Scientist: The target is late endosomal/lysosomal adaptor and MAPK and MTOR activator 5, and the site spans helices, strands and loops.

Its sequence is: MDAAGISKTLDAMMTSPHVIGALIIDSASGLCLGARGKATEADATYLTIAARSALKKDSIGAVLHKDSKVLLRKGNNGIIVAIYKDKSAPDDTGSSAATSFGSI

The starting antibody Fv, numbered sequentially along each chain, is: VH: QVQLVQSGAEVKKPGASVKVSCKAFGYTFTGSFIHWVRQAPGQGLEWVGWIFPKSGIARYAQKFQGRVTMTRDTSISTAYMELSRLRSDDTAVYYCAREPVTASDTLDSWGQGTMVTVSS VL: DIQMTQSPSSVSASVGDRVTIACQASQYEYNYLNWYQQRPGKAPQLLIYKISNLQSGVPSRFSGSGSGTDFTLTINSLQPEDFATYYCQQAGGYLYTFGGGTKLEIK

Predicted starting complex, target first:
Amino acid sequence: MDAAGISKTLDAMMTSPHVIGALIIDSASGLCLGARGKATEADATYLTIAARSALKKDSIGAVLHKDSKVLLRKGNNGIIVAIYKDKSAPDDTGSSAATSFGSI
Amino acid sequence: QVQLVQSGAEVKKPGASVKVSCKAFGYTFTGSFIHWVRQAPGQGLEWVGWIFPKSGIARYAQKFQGRVTMTRDTSISTAYMELSRLRSDDTAVYYCAREPVTASDTLDSWGQGTMVTVSS
Amino acid sequence: DIQMTQSPSSVSASVGDRVTIACQASQYEYNYLNWYQQRPGKAPQLLIYKISNLQSGVPSRFSGSGSGTDFTLTINSLQPEDFATYYCQQAGGYLYTFGGGTKLEIK
């Protein structure tokens, strides 16, 4: 996925309800491929470790990071997708939004 | 070409409320956060809070919880900060500032400031 | 909440001098640090982002460095337009914190 594709994907994530940040990480290297909003590229290392240690392939997990709910998806396509939601956002069990972002 | 234009100076009595506006030009209003930062005369910068215009989600510094409300009207690209139960130590210049979603945690454009004077 | 302590609160220097301004966070947070310049009577302006990156239009005599909780802004060969107040700022995702400021005055 090229830089324009990453940018479009990040922008699409930012349209989802309660989202205040988005991050795409290369799963193999742990490097940030792009960030939006309250996500920063400095988060990539921390979130990669969390995703590798806690998530099965194609699964979704959540962590608190800097008072945001961060939804993590470890995809088959070699990327980790992180969605930052406001702390007050409703819990999102089995969210189709998180599933949709992971399919890129 | 990015520009934030704020409403004019306000003089208020203790106990009143003030609502300051910040109109955005030259960028997509929903593609940035708007922060409010104040500066009392001769003092440093104090962060008040931010609003995300796309969703209306806002977060405030603990000092202002319960007294500040941040809103926006996306149809006119305008953010608002309302501060209630004013007291003399709320006298300050109030700035709005832009944090682009593409440049996290940077306040890269600032409004001209709005002087709010609270005096009996 | 992270507190940011700047030192010194003021410094007096001459044109051509080298000045270093320090900023210290109360705890380590894996956050980037930014610097802002505020000239008298003006709104603040972004000077340096992500510790060491110069904002567009900022002269190369400015530099930033640091890691962990300790950060510095250095101005080499001061110019008349550099006499201003400088603020560090660290974002903790939810909360944003400015240092108390360092006023740079002409000697």

Colleague: Every effect on binding here, like every structure, comes from computation rather than experiment.

Scientist: Does VH Val101Tyr + Ser104Asn weaken binding?

Colleague: Yes, it is predicted to. Tyr101 keeps valine's backbone hydrogen bond to target Gly37 and adds packing against Met14 and Arg36. Asn104 loses serine's hydrogen bonds to the target backbone at Gly37 and Ala39.

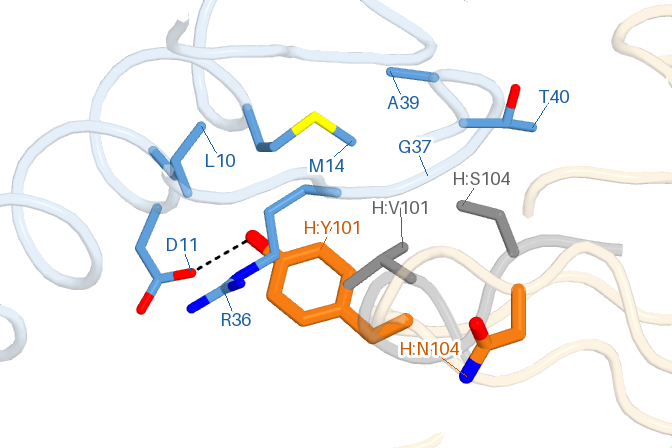
VH Val101Tyr + Ser104Asn near target Met14, Gly37 and Ala39, with old side chains gray, new ones orange and target residues blue. The close-ups each come from a single predicted structure, whose polar contacts are dashed; only those that persist from model to model count as bonds in the text.

Scientist: Should I expect VH Val101Tyr alone to boost binding?

Colleague: No, expect little change, so the start remains the incumbent. The ring again reaches target Met14 and Arg36, but VH Lys54 and Thr102 lose contacts, perhaps offsetting that. This implicates Ser104Asn in the previous decline.

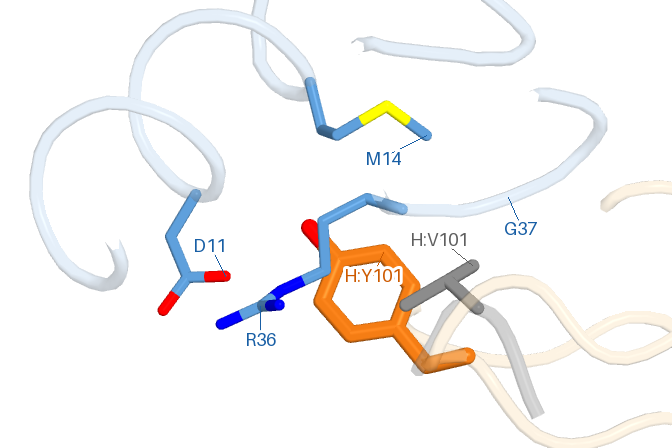
VH Val101Tyr near target Met14, Arg36 and Gly37.

Scientist: What happens to affinity with VH Phe33Gln?

Colleague: Predicted affinity falls sharply. Phenylalanine rests against target Ile20, Gly37 and Lys38, a patch that polar, flexible glutamine probably covers poorly. The variant cannot be placed reliably.

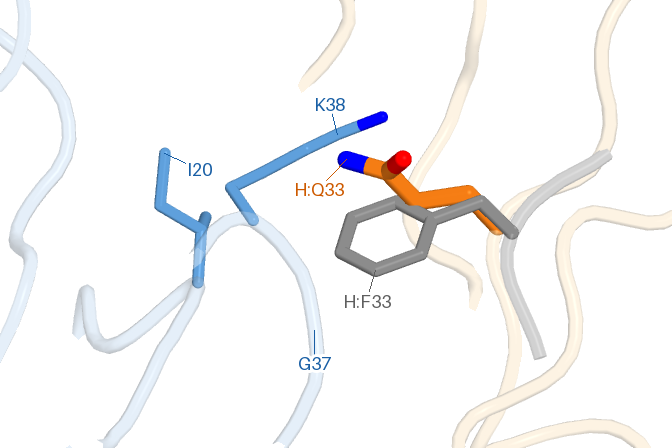
VH Phe33Gln, overlaid on the incumbent's pose, near target Ile20, Gly37 and Lys38.

Scientist: Is VH Glu99Gln likely to hurt the interaction?

Colleague: Yes, severe harm is predicted, with no dependable pose. Glutamate forms a salt bridge with target Lys38. Glutamine is similar in size but neutral, suggesting that the charge matters.

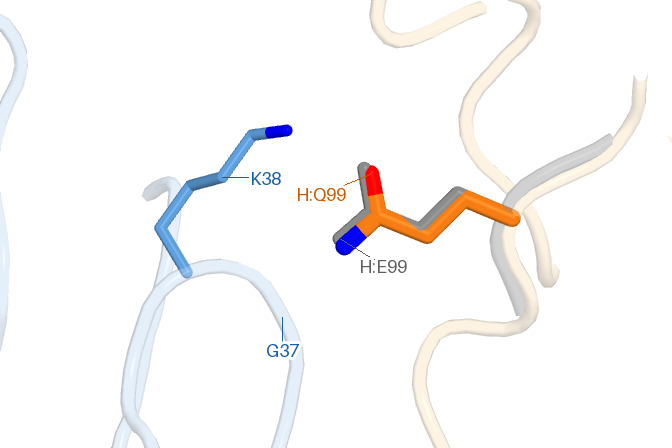
VH Glu99Gln, overlaid on the incumbent's pose, near target Gly37 and Lys38.

Scientist: Does VH Val101His + Ser104Tyr weaken binding?

Colleague: Yes, greatly, in the prediction. Valine and serine both bond to the target backbone at Gly37. Tyrosine may be too bulky at 104, but the pose is uncertain and neither mutation is isolated.

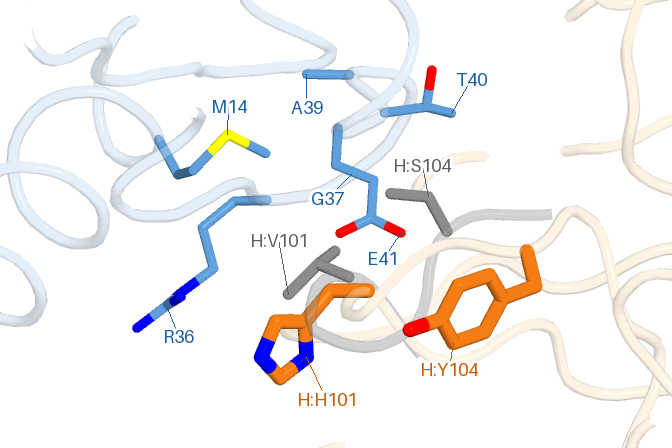
VH Val101His + Ser104Tyr near target Arg36, Gly37 and Ala39.

Scientist: Should I expect VH Lys54Asn + Val101Tyr + Asp105Asn to boost binding?

Colleague: No, expect about the same, so the incumbent stays. Asn54 trades packing on target Thr15 for a hydrogen bond to the Met14 backbone, Tyr101 bonds to target Asp11, and position 105 still just grazes Thr40. VH Ser104 loses both its hydrogen bonds, possibly cancelling the gains.

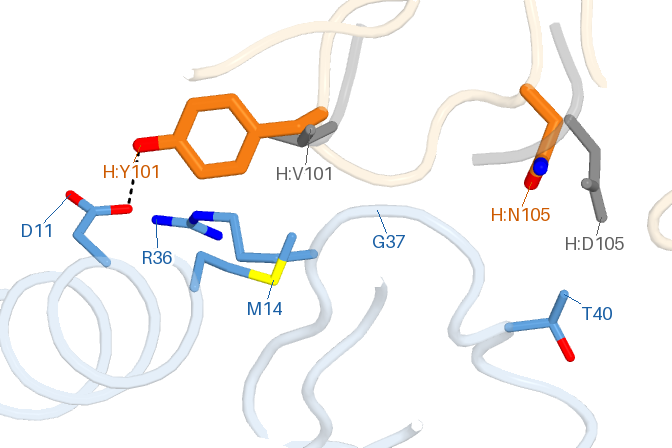
VH Val101Tyr + Asp105Asn near target Asp11, Met14 and Thr40.

Scientist: What happens to affinity with VH Trp50Tyr?

Colleague: Modelled affinity drops steeply, and no trustworthy pose emerges. Tryptophan lies against target Lys38, and a single ring may cover too little of that lysine's hydrocarbon stem.

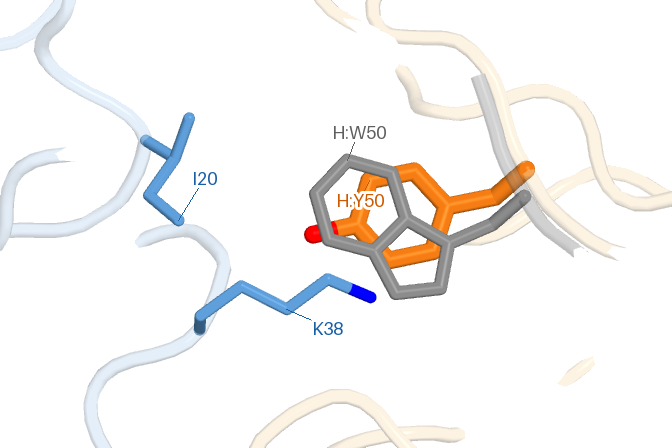
VH Trp50Tyr near target Ile20 and Lys38.

Scientist: Is VH Phe52Tyr + VH Val101Tyr + VL Tyr94Leu likely to hurt?

Colleague: No, it is predicted to help, and becomes the incumbent. VL Tyr94 packs only against target Asp67, whereas branched leucine also reaches Lys38 and Ser68, perhaps fitting more snugly. VH Tyr101 bonds to target Asp11 and meets Met14 and Arg36, while VH Tyr52 keeps Ile20 but leaves Met14. The gain belongs to the combination.

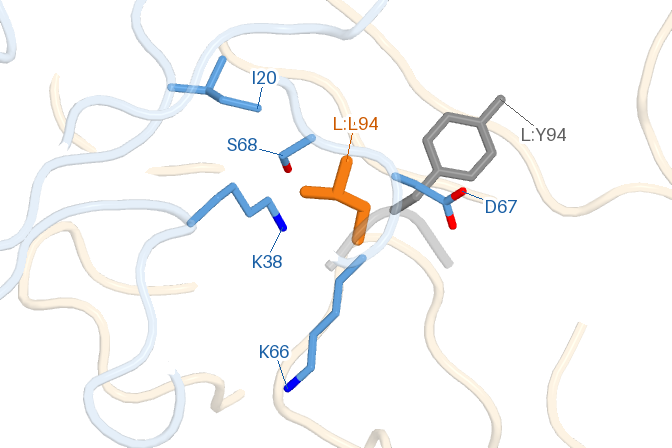
VL Tyr94Leu near target Lys38, Asp67 and Ser68.

Scientist: Does VH Gly31Arg + VL Ile51Ala weaken binding?

Colleague: No, predicted binding strengthens, and both carry forward. Where glycine makes no lasting contact, arginine's long, positive side chain forms a salt bridge with target Asp11. That plausibly explains the gain, as neither residue at VL 51 steadily touches the target, but the mutations are not separated.

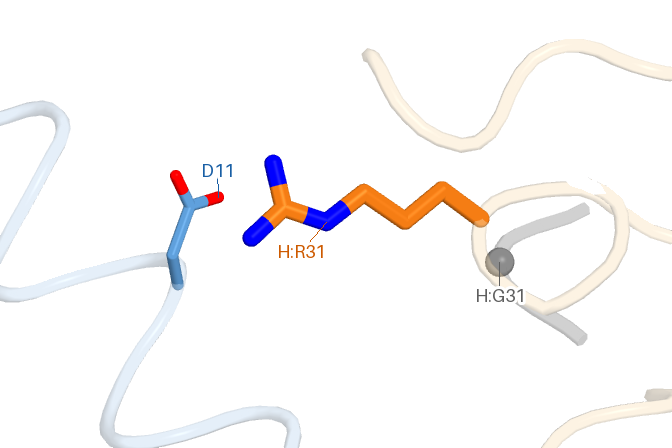
VH Gly31Arg near target Asp11.

Scientist: Should I expect VH Arg31Gly + VL Ala91Gly + VL Leu94Phe to boost binding?

Colleague: No, expect a large decline. The salt bridge to target Asp11 disappears, and Phe94 exchanges target Asp67 for Ile20 and Ser68 while keeping Lys38. Position 91 has no stable contact either way, though glycine could loosen the loop. Any of these may contribute.

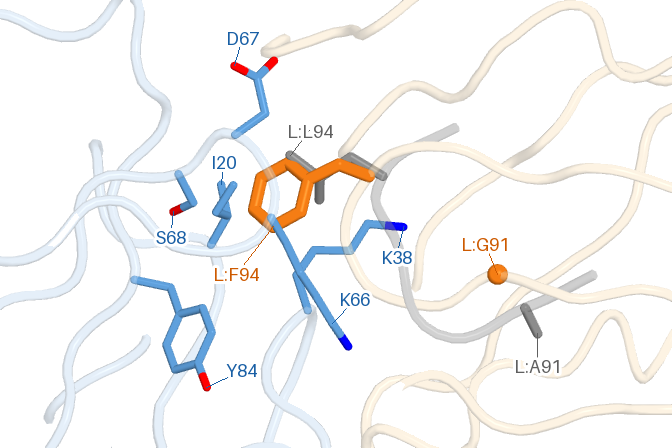
VL Leu94Phe + Ala91Gly near target Ile20, Lys38, Asp67 and Ser68.

Scientist: What happens to affinity with VH Phe33Met?

Colleague: Computed affinity falls a long way. Methionine keeps target Lys38 and gains Ile20 but loses Gly37, and the VH Arg31 salt bridge breaks. Since glutamine also fares badly, this spot seems to need a flat ring beyond mere hydrophobicity.

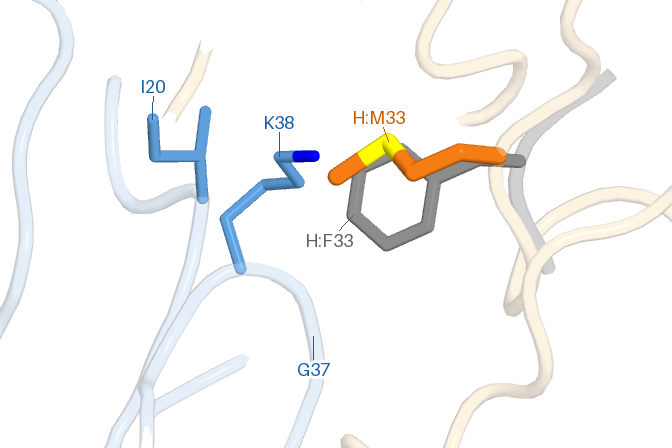
VH Phe33Met near target Ile20, Gly37 and Lys38.

Scientist: Is VL Tyr30Arg + Tyr96Gln likely to hurt?

Colleague: No, the predicted interaction stays about level, and the incumbent stands. Tyr30 only brushes target Lys66, whereas arginine pairs with Asp43, bonds to His65 and touches Thr40 and Ala42. Gln96 gives up tyrosine's hydrogen bond to target Lys38, so gain and loss may balance.

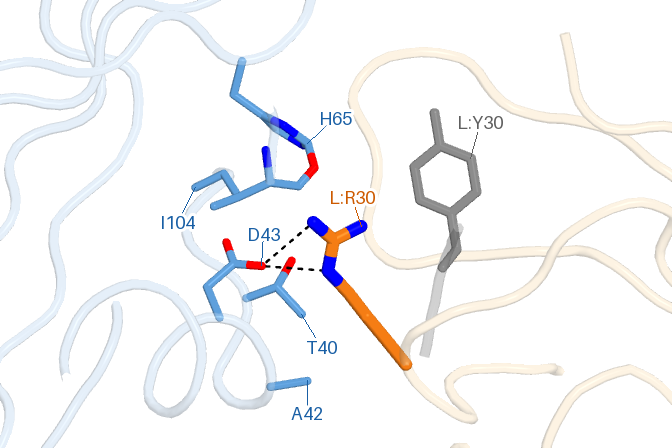
VL Tyr30Arg near target Asp43 and His65, with the old binder overlaid on the new pose.

Scientist: Does VH Tyr101Leu + VL Gly93Trp + VL Leu94Asp weaken binding?

Colleague: Yes, a large loss is predicted. Leu101 retains only the backbone bond to target Gly37, and Asp94 replaces leucine's packing with a negative charge near target Asp67, probably repelling it. Trp93 touches much more than glycine does, including target Ile20 and Lys66, without rescuing the variant.

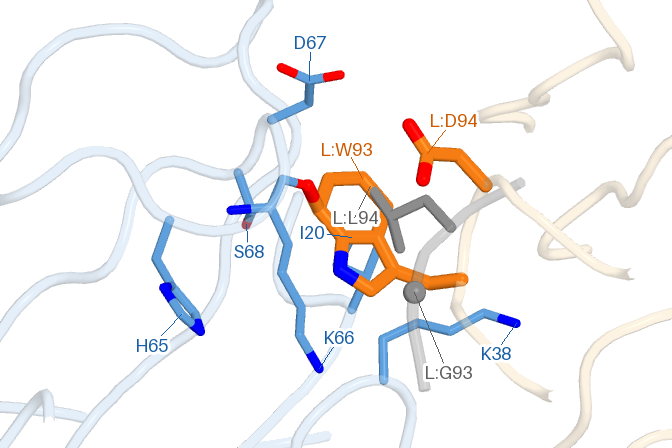
VL Gly93Trp + Leu94Asp near target Ile20, Lys66 and Asp67.

Scientist: Should I expect VH Lys54Asn alone to boost binding?

Colleague: Yes, a boost is predicted, and it joins the incumbent. Lysine's packing on target Thr15 gives way to a hydrogen bond from the short amide to the Met14 backbone, which VH Tyr52 now bonds to as well. The earlier, neutral combination containing Asn54 has phenylalanine at 52, so the benefit may depend on its neighbours.

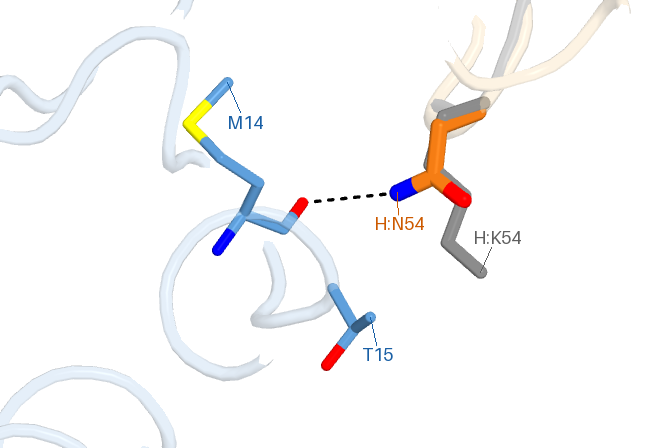
VH Lys54Asn near target Met14 and Thr15.

Scientist: What happens to affinity with VH Arg59Asn + Thr102Trp?

Colleague: Expected affinity plunges, leaving the pose unresolved. Arg59 forms a salt bridge with target Asp86 and bonds to the Asp67 backbone, and asparagine lacks its charge and reach. Thr102 skims target Ala35 and Arg36, where tryptophan might not fit. Either could be responsible.

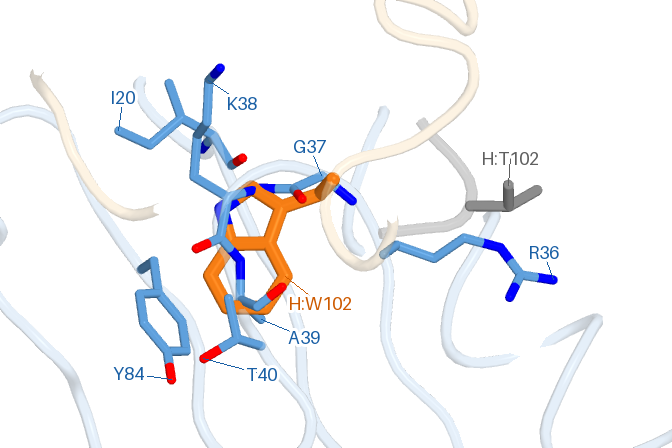
VH Thr102Trp, overlaid on the incumbent's pose, near target Arg36, Gly37 and Lys38.

Scientist: Is VH Phe33Tyr + VH Ile57Val + VL Tyr32Pro likely to hurt?

Colleague: Yes, badly, by prediction. The mutations add a hydroxyl beside target Gly37 and Lys38, shorten a side chain touching His18, Ile20 and Asp86, and remove a tyrosine that meets Thr40 and bonds to the Glu41 backbone. With no reliable pose, the contacts cannot say which matters most.

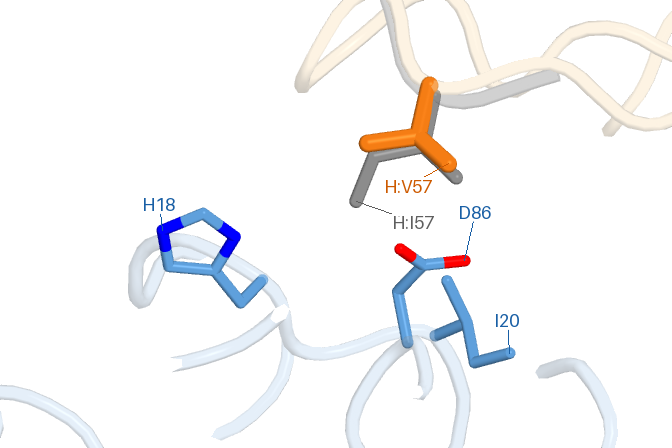
VH Ile57Val, overlaid on the incumbent's pose, near target His18, Ile20 and Asp86.

Scientist: Does VH Glu99Gln + Ala103His weaken binding?

Colleague: Yes, modelled binding weakens. The salt bridge to target Lys38 becomes a hydrogen bond, and histidine loses alanine's packing against target Ala35 and Arg36. This fits a preference for charge at 99, though histidine's bulk may share the blame.

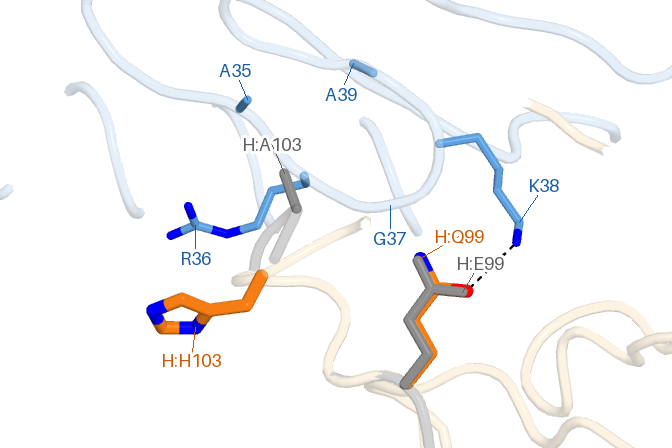
VH Glu99Gln + Ala103His near target Ala35, Arg36 and Lys38.

Scientist: Which design comes out best overall?

Colleague: The one carrying VH Gly31Arg + Phe52Tyr + Lys54Asn + Val101Tyr and VL Ile51Ala + Tyr94Leu. It is predicted to bind far better than the start, with a confidently modelled interface.

Its sequence is: VH: QVQLVQSGAEVKKPGASVKVSCKAFGYTFTRSFIHWVRQAPGQGLEWVGWIYPNSGIARYAQKFQGRVTMTRDTSISTAYMELSRLRSDDTAVYYCAREPYTASDTLDSWGQGTMVTVSS VL: DIQMTQSPSSVSASVGDRVTIACQASQYEYNYLNWYQQRPGKAPQLLIYKASNLQSGVPSRFSGSGSGTDFTLTINSLQPEDFATYYCQQAGGLLYTFGGGTKLEIK

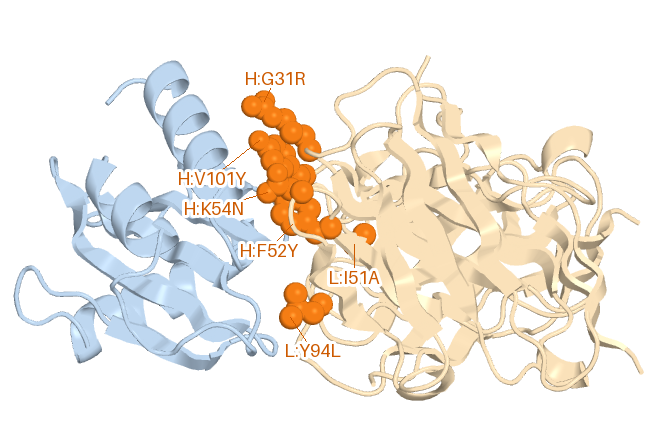
The final complex, with the target pale blue, the binder pale orange and side chains that differ from the start as orange spheres.

Scientist: What does this target want from a binder?

Colleague: The predictions favor surrounding target Lys38 with a negative charge at VH 99, phenylalanine at VH 33 and tryptophan at VH 50, accompanied by VL Leu94 and Tyr96. Along the target helix, they favor arginine at VH 31 and tyrosine at VH 101 facing Asp11, with hydrogen bond donors at VH 52 and 54 for the Met14 backbone. They also support keeping VH Arg59 opposite target Asp86 and small residues at VH 102 to 104, although that evidence comes from combined mutations.

They argue against neutralizing VH Glu99, removing the ring at VH 33 or shrinking the one at VH 50, and probably against an acid at VL 94. Extra contacts alone do not ensure better predicted binding, especially when existing ones are given up.